Client: Which surface of the target, an SCP2 domain-containing protein from Chloroflexota, does my nanobody cover?

Target: MPTFETAEDMQDVLRAMAELIQADAALLQASKGKNLTISYEFPDLDVFFYTNFLDGSVEAGLDEWEDADIQLTMDSDIFDGMFTGRVNAAKAAMKGELAFSGNVASAMRLQGLMDDFKRLYLQAKG

Starting nanobody: QVQLVESGGGLVQAGGSLRLSCAASGFTNIILNMAWYRQAPGKEREWVAAIRVKNDHTRYADSVKGRFTISRDNAKNTVYLQMNSLKPEDTAVYYCNVLEKSASSLFEYYWGQGTQVTVSA

Predicted structure:
Amino acid sequence: MPTFETAEDMQDVLRAMAELIQADAALLQASKGKNLTISYEFPDLDVFFYTNFLDGSVEAGLDEWEDADIQLTMDSDIFDGMFTGRVNAAKAAMKGELAFSGNVASAMRLQGLMDDFKRLYLQAKG
Amino acid sequence: QVQLVESGGGLVQAGGSLRLSCAASGFTNIILNMAWYRQAPGKEREWVAAIRVKNDHTRYADSVKGRFTISRDNAKNTVYLQMNSLKPEDTAVYYCNVLEKSASSLFEYYWGQGTQVTVSA
């Protein structure tokens, strides 16, 4: 079974995750010294998500892709897998299940934030 | 037999303009993004601009915002990069890039051969 049956199912989870991201003290601390914008596209459901790191704050929401430094593209089940620990991001990229465009070198700056994102995603799923 | 063919590179003085073109052919699956990257000698390839095929939404690296414009011709499957107010730092080989989604829900990048842009002081 797919992780999300409808766009609304995924959007409900992402909306909850966005609220958690914007309020999380550990993630806000980890964002210091970062000025990086990231957009996500999930073509299987036509859903969008973004997280923007703005030197001590994080913005997140469901707006369609805008002027971001990095775009990540994957189907929704791959996103769920990565942020629940079921899917390794490097392996997914090698297989072609994850693609990205934009300033790829900046994506390496996110490595230290992945545990916080996984934690908040699991909270958002409930 | 996917092909990406860049053209429009050349030598130009600082402050000048160039327009790059990339004709995409042979794609049988969905094209999601078309983009431009560049690589200067001794440096890593860096992203410059992208356009989302579905809605023509554009994105730019900070170093080129306000000077470069990405656009495309829907009928010809061609992407353009209008480069204005060129600086010596823009000297690089410019590559066309296409992101395709296959029927198996796999994503694949395709790259052109590149076109040289040289900006003299």
């Amino acid at each position: 079974m797919p992780t999300f049956e409808t766009a609304e199912d995924m959007q409900d989870v992402l909306r909850a995750m966005a609220e958690l991201i914007q309020a999380d003290a550990a993630l806000l601390q980890a964002s210091k010294g970062k000025n990086l914008t990231i957009s996500y596209e999930f073509p299987d459901l036509d859903v969008f998500f973004y997280t923007n790191f703005l030197d001590g704050s994080v913005e997140a929401g469901l707006d369609e892709w805008e002027d971001a430094d990095i775009q990540l593209t994957m189907d929704s089940d791959i996103f769920d897998g990565m942020f629940t620990g079921r899917v390794n991001a490097a392996k997914a990229a090698m297989k072609g299940e994850l693609a990205f465009s934009g300033n790829v070198a900046s994506a390496m700056r996110l490595q230290g934030l992945m545990d916080d994102f996984k934690r908040l995603y699991l909270q958002a799923k409930g | 037999q996917v092909q990406l063919v860049e053209s429009g590179g050349g030598l130009v003085q600082a402050g000048g303009s160039l327009r790059l073109s990339c004709a995409a052919s042979g794609f049988t699956n969905i094209i999601l993004n078309m983009a431009w990257y560049r690589q200067a000698p001794g440096k890593e390839r860096e992203w410059v601009a992208a356009i989302r095929v579905k809605n023509d939404h554009t994105r730019y690296a900070d170093s080129v915002k306000g000077r470069f414009t990405i656009s495309r011709d829907n009928a010809k499957n061609t992407v353009y990069l209008q480069m204005n107010s060129l600086k010596p730092e823009d000297t690089a080989v410019y590559y066309c890039n296409v992101l395709e989604k296959s029927a198996s829900s796999l994503f694949e990048y395709y790259w052109g051969q590149g076109t040289q842009v040289t900006v003299s002081a």

Consultant: It covers several strands and their adjoining loops. The binder's CDR2 faces an acidic patch including target E41, D46 and E64, while CDR3 lies along target T73 to D75 and G96 to F100. Numbering runs sequentially along each chain, without an antibody scheme. All structures and binding effects here are computed rather than measured, and may be mistaken.

Client: Binder R52 forms salt bridges with target E41 and E64 and rests against F48. Does R to S at position 52 make a better or a worse binder?

Consultant: Neither; predicted binding stays comparable. Serine only grazes target E64, and the contacts don't explain why losing two salt bridges costs so little. The starting sequence remains the working design.

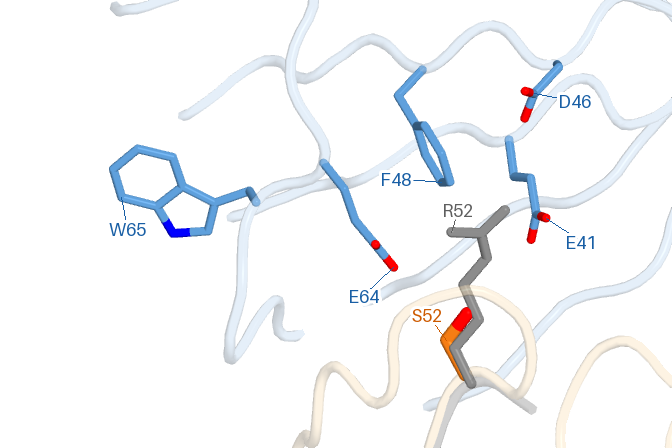
R to S at position 52, with the old side chain gray, the new one orange, and target E41, F48 and E64 blue. Throughout, dashed lines are the polar contacts of just the one model drawn; some don't hold up in repeat predictions, and the text doesn't count them.

Client: Binder F107 nestles among target P43, T73, M74, E97 and A99, while binder Y109 touches target A99 and hydrogen-bonds to the F100 backbone. Is F to K at position 107, with Y to D at position 109, harmful or helpful?

Consultant: Very harmful in the prediction, leaving no reliable placement for the mutant. Trading two aromatic rings for charges probably strips away important packing.

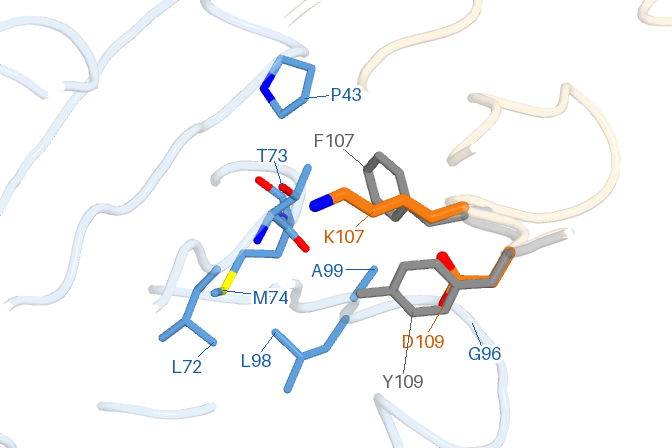
F to K at position 107 and Y to D at position 109, overlaid on the earlier pose near target P43, T73 and A99.

Client: Binder K101 pairs with target D75. Does K to M at position 101, plus Y to N at position 109 beside target A99 and F100, favour or disfavour binding?

Consultant: It disfavours predicted binding, and the new contacts are uncertain. Methionine cannot form the salt bridge and asparagine offers less packing surface, so either could be responsible.

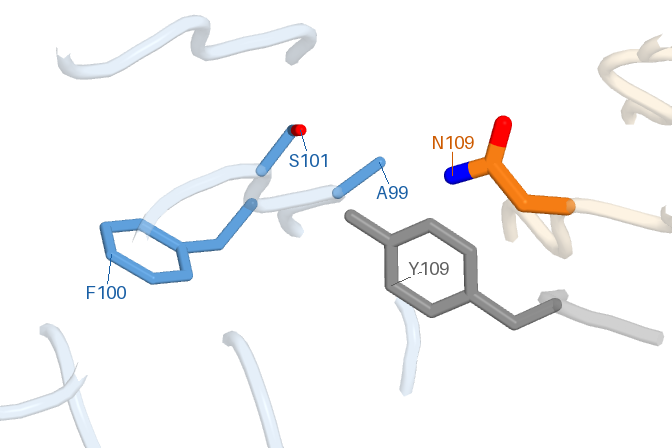
Y to N at position 109, beside target A99, F100 and S101.

Client: Binder H57 brushes target E64 and E66; binder R59 lies against target E66, D67 and A68 and hydrogen-bonds to S101. Is the binder better or worse with H to M at position 57 and R to H at position 59?

Consultant: Worse, as modelled, with no dependable pose. Losing a long, positive side chain beside an acidic loop may matter, though neither substitution is tested alone.

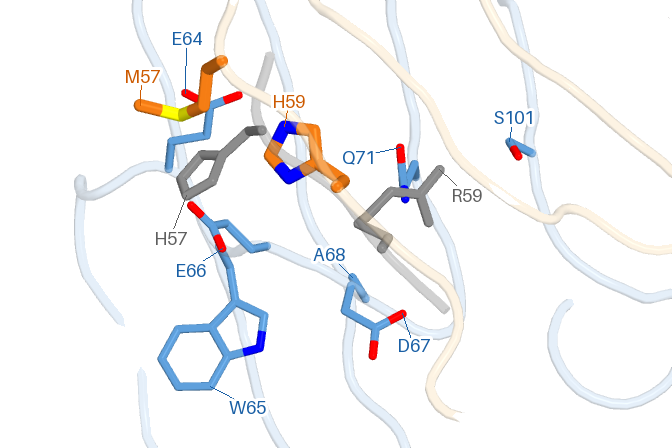
H to M at position 57 and R to H at position 59, near target E64, E66, D67 and S101.

Client: Binder N55 and S105 hydrogen-bond to target E64 and D75, respectively. Do N to G at position 55 and S to F at position 105 harm or help the complex?

Consultant: They are predicted to harm it, and its arrangement is unresolved. Both hydrogen-bonding groups disappear, and phenylalanine may be too bulky beside target D75.

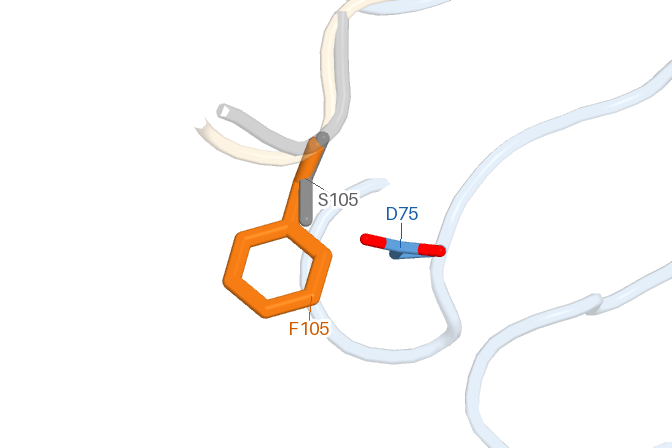
S to F at position 105, beside target D75.

Client: Does R to M at position 52, where arginine meets target E41, E64 and F48, favour or disfavour binding?

Consultant: It disfavours modelled binding, with no trustworthy contacts to inspect. Charge loss alone cannot explain this, since serine is tolerated. Perhaps the acidic patch accepts a small polar group more readily than a longer, greasy one.

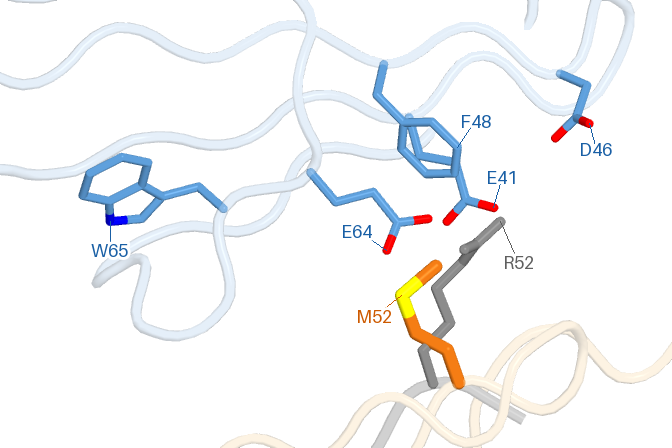
R to M at position 52, near target E41, F48 and E64.

Client: Binder S105 bonds to target D75, and binder Y109 contacts target A99 and F100. Do S to G at position 105 and Y to H at position 109 give a better or a worse binder?

Consultant: A far better one, by prediction, and this mutant becomes the working design. Glycine only skims target D75, while histidine keeps the hydrogen bond to the target F100 backbone without the A99 packing. The contacts don't explain the gain; glycine might let the loop bend more comfortably, or the smaller ring might fit better.

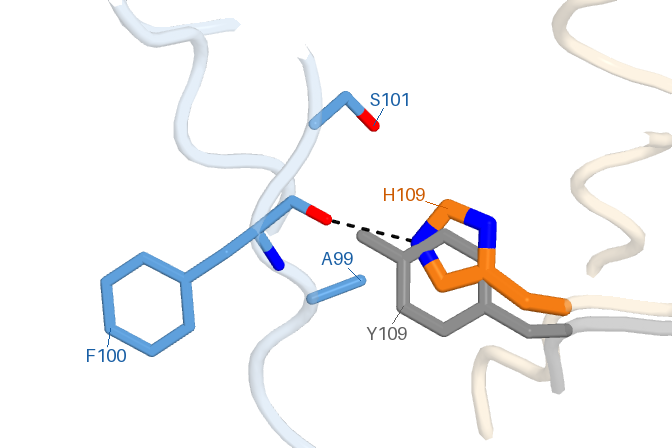
Y to H at position 109, beside target A99, F100 and S101.

Client: Binder L32 leans on target P43, and binder R59 now touches target E66 and hydrogen-bonds to Q71. Are L to P at position 32 and R to I at position 59 harmful or helpful?

Consultant: Severely harmful to the computed complex, which has no clear pose. Proline could distort CDR1, and isoleucine supplies neither arginine's charge nor its hydrogen bonding.

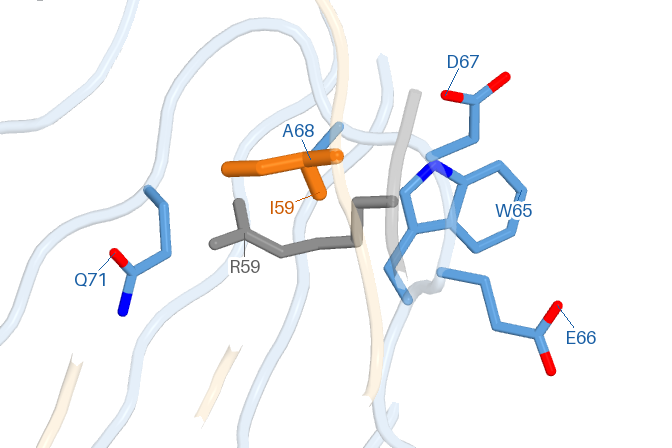
R to I at position 59, near target E66, D67 and Q71.

Client: Binder S104 has no consistent target contact. Does S to R at position 104 favour or disfavour binding?

Consultant: It does neither in the prediction. Arginine also finds no lasting partner, which probably explains the indifference. The working design keeps serine.

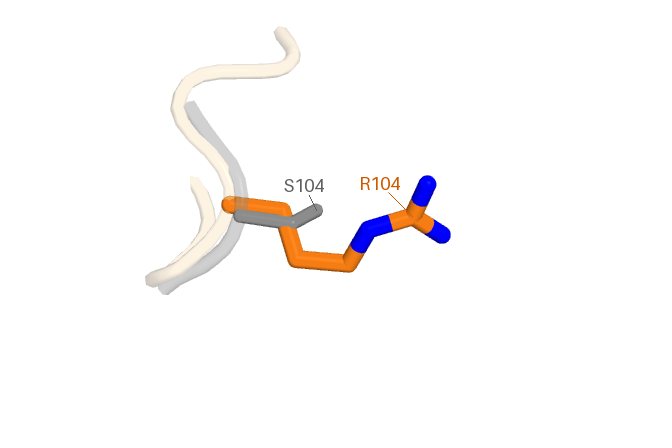
S to R at position 104, with no target residue close enough to draw.

Client: Binder N33 grazes target E41 and Q71, and binder N55 hydrogen-bonds to target E64. Do N to T at position 33 and N to D at position 55 leave a better or a worse binder?

Consultant: A better predicted binder, so both join the working design. Neither new residue holds a steady target contact. Elsewhere, binder W47 gains packing against target D67, and binder D62 comes near that same negative charge. Binder L32 loses target P43, and binder K65 loses a salt bridge to target D67. These mixed shifts offer no clear explanation.

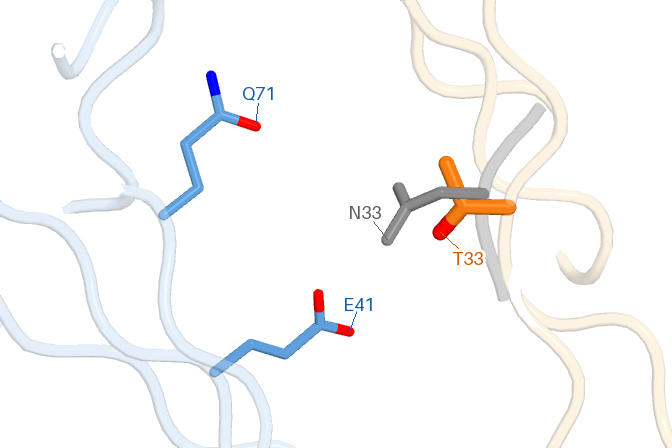
N to T at position 33, near target E41 and Q71.

Client: Binder K101 pairs with target D75, and binder F107 sits in the patch around target P43 and A99. Do K to Y at position 101 and F to S at position 107 hurt or help?

Consultant: They hurt predicted binding greatly, and the mutant cannot be placed with confidence. Tyrosine lacks the positive charge and serine cannot fill the ring's space, so two anchors are probably lost together.

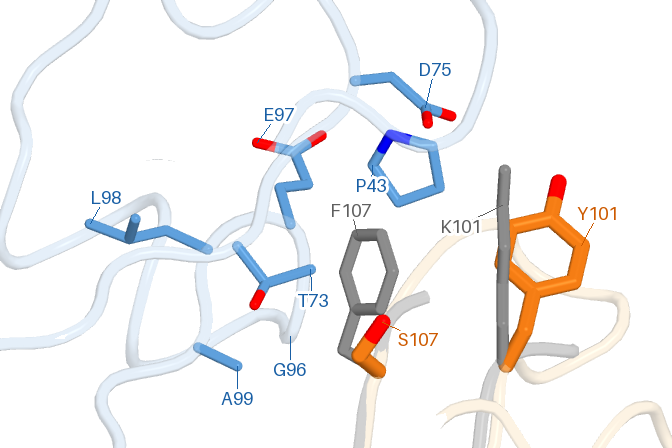
K to Y at position 101 and F to S at position 107, overlaid on the earlier pose near target P43, D75 and A99.

Client: Binder G105 lightly touches target D75 and G96. Does G to A at position 105 favour or disfavour binding?

Consultant: It disfavours computed binding. Alanine keeps those faint contacts and adds another with target E97. Even a methyl group may crowd this spot, or the loop may need glycine's backbone freedom.

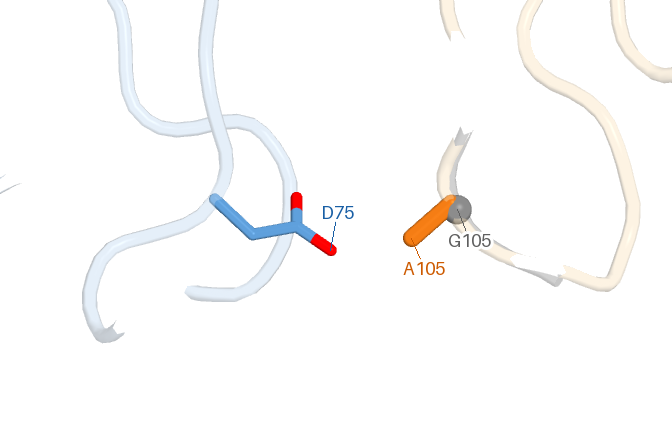
G to A at position 105, beside target D75.

Client: Binder E108 has no stable partner on the target. Is the binder better or worse with E to R at position 108?

Consultant: Better, as predicted, and the working design takes it up. Arginine has no stable partner either, but binder R59 gains a hydrogen bond to the target E66 backbone, binder K65 a salt bridge with target E66, and binder D62 packing against target D67. Swapping negative charge for positive plausibly suits this acidic target at a distance, although added charge at position 104 brings no such benefit.

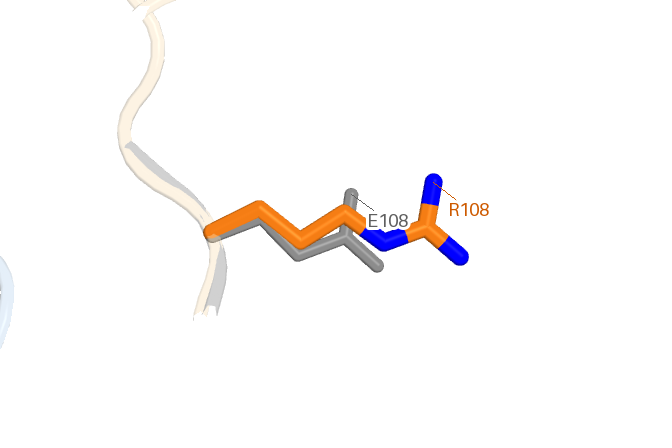
E to R at position 108, with no target residue close enough to draw.

Client: Binder L99 now rests on target T73. Is L to N at position 99 harmful or helpful?

Consultant: Very harmful, according to the prediction, with no settled pose. Leucine probably provides nonpolar packing, or supports the shape of CDR3, in a way that polar asparagine cannot.

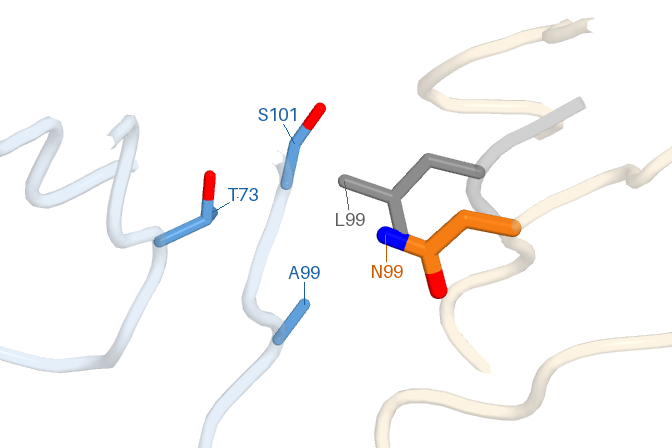
L to N at position 99, near target T73, A99 and S101.

Client: Binder R52 bridges target E41 and E64, and binder L106 lies against target G96 and E97. Do R to D at position 52 and L to I at position 106 favour or disfavour binding?

Consultant: They strongly disfavour predicted binding, leaving the contacts undefined. Aspartate is likely repelled by the glutamates, though isoleucine's different branching may contribute.

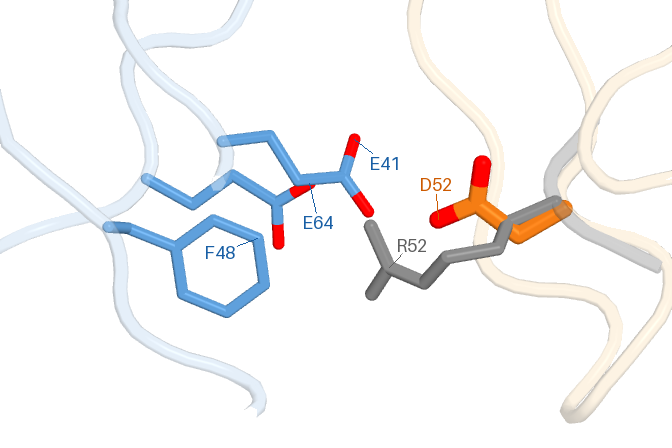
R to D at position 52, overlaid on the earlier pose near target E41, F48 and E64.

Client: Take R to I at position 52, which faces those same glutamates, with G to M at position 105, which skims target D75 and G96. Better or worse?

Consultant: Far worse, as computed, and without a convincing pose. This fits the single substitutions, where a hydrophobic residue at 52 and a larger one at 105 each fare poorly.

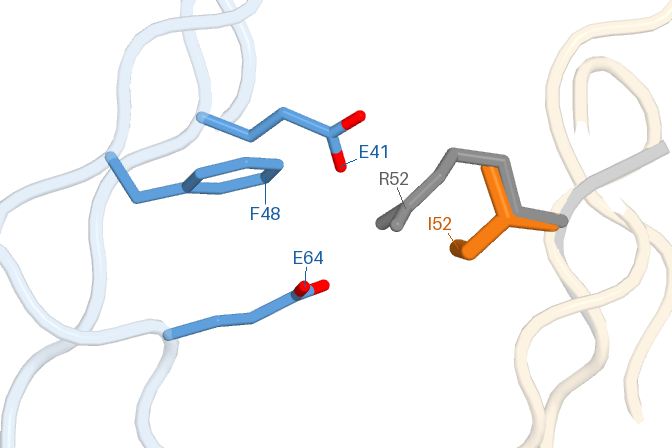
R to I at position 52, near target E41, F48 and E64.

Client: What about K to I at position 101, the partner of target D75, with F to W at position 107, which touches target P43, T73 and A99? Harmful or helpful?

Consultant: Markedly harmful to the modelled complex, whose geometry becomes uncertain. Isoleucine cannot make the salt bridge, and tryptophan may be too large, but their effects cannot be separated.

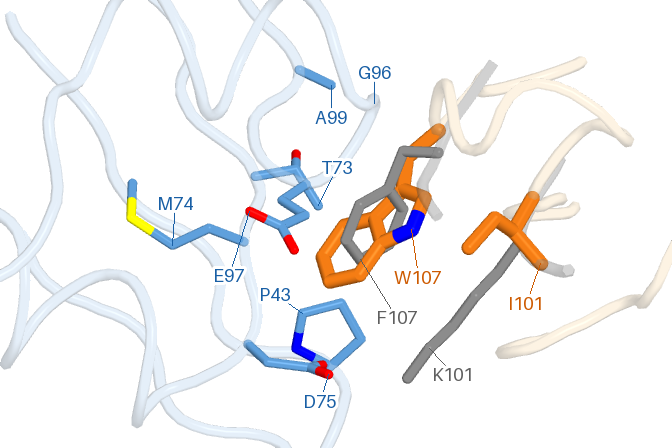
K to I at position 101 and F to W at position 107, near target P43, T73, D75 and A99.

Client: Binder R52 pairs with target E41 and E64, and binder K101 with target D75. Do R to S at position 52 and K to T at position 101 favour or disfavour binding?

Consultant: They heavily disfavour predicted binding, and no reliable pose emerges. Serine at 52 is tolerated in the starting design, which casts suspicion on losing K101, although the background differs and the two losses may compound.

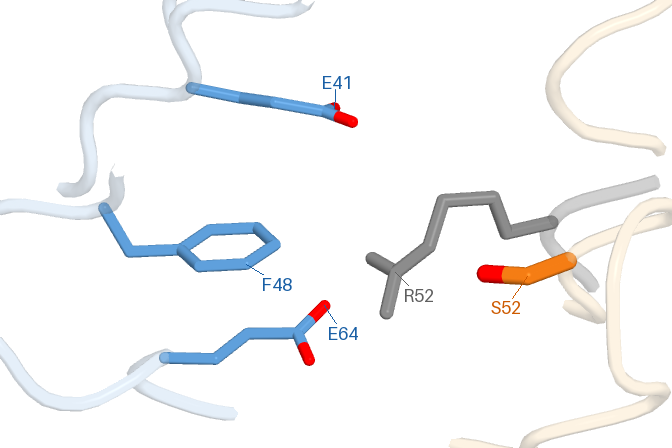
R to S at position 52, near target E41, F48 and E64.

Client: Which design comes out best overall?

Consultant: The working design carrying N to T at position 33, N to D at position 55, S to G at position 105, E to R at position 108 and Y to H at position 109. It is predicted to bind far better than the start, with a confidently modelled interface.

Final nanobody: QVQLVESGGGLVQAGGSLRLSCAASGFTNIILTMAWYRQAPGKEREWVAAIRVKDDHTRYADSVKGRFTISRDNAKNTVYLQMNSLKPEDTAVYYCNVLEKSASGLFRHYWGQGTQVTVSA

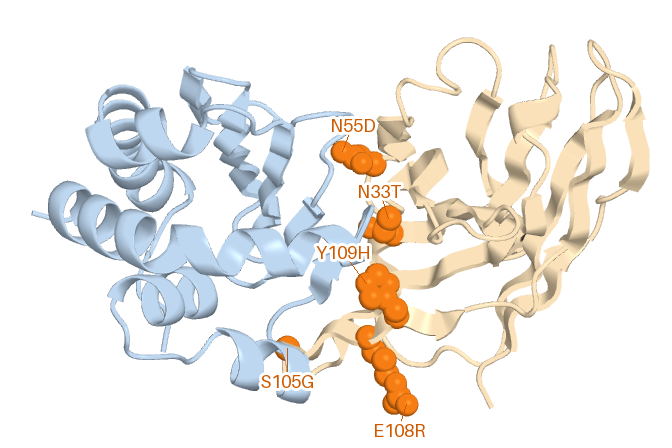
The whole final complex, with the target pale blue, the binder pale orange and side chains that differ from the start as orange spheres.

Client: What does this target want from a binder?

Consultant: The predictions favour a closely fitting, nonpolar CDR3 surface with a positive charge beside it. Binder F107 covers the patch around target P43, T73 and A99, its backbone hydrogen-bonded to that of target G96. Binder L99 meets target T73, binder L106 meets target G96 and E97, and binder K101 pairs with target D75. Of these, only L99 is tested alone. Glycine is preferred at 105, accompanied by histidine at 109, which hydrogen-bonds to the target F100 backbone and S101.

On the acidic side, the favoured design offers long, positive side chains: binder R52 for target E41 and E64, binder K54 for target D46, and binder R59 and K65 for target E66. The binder's framework aromatics Y37 and W47 cover target G102. Arginine is preferred over glutamate at 108 even without direct contact.

The predictions argue against hydrophobic residues at 52, added bulk at 105 and a polar replacement such as asparagine at 99. Less directly, the paired substitutions warn against an acid at 52 and against giving up binder R59, K101 or F107.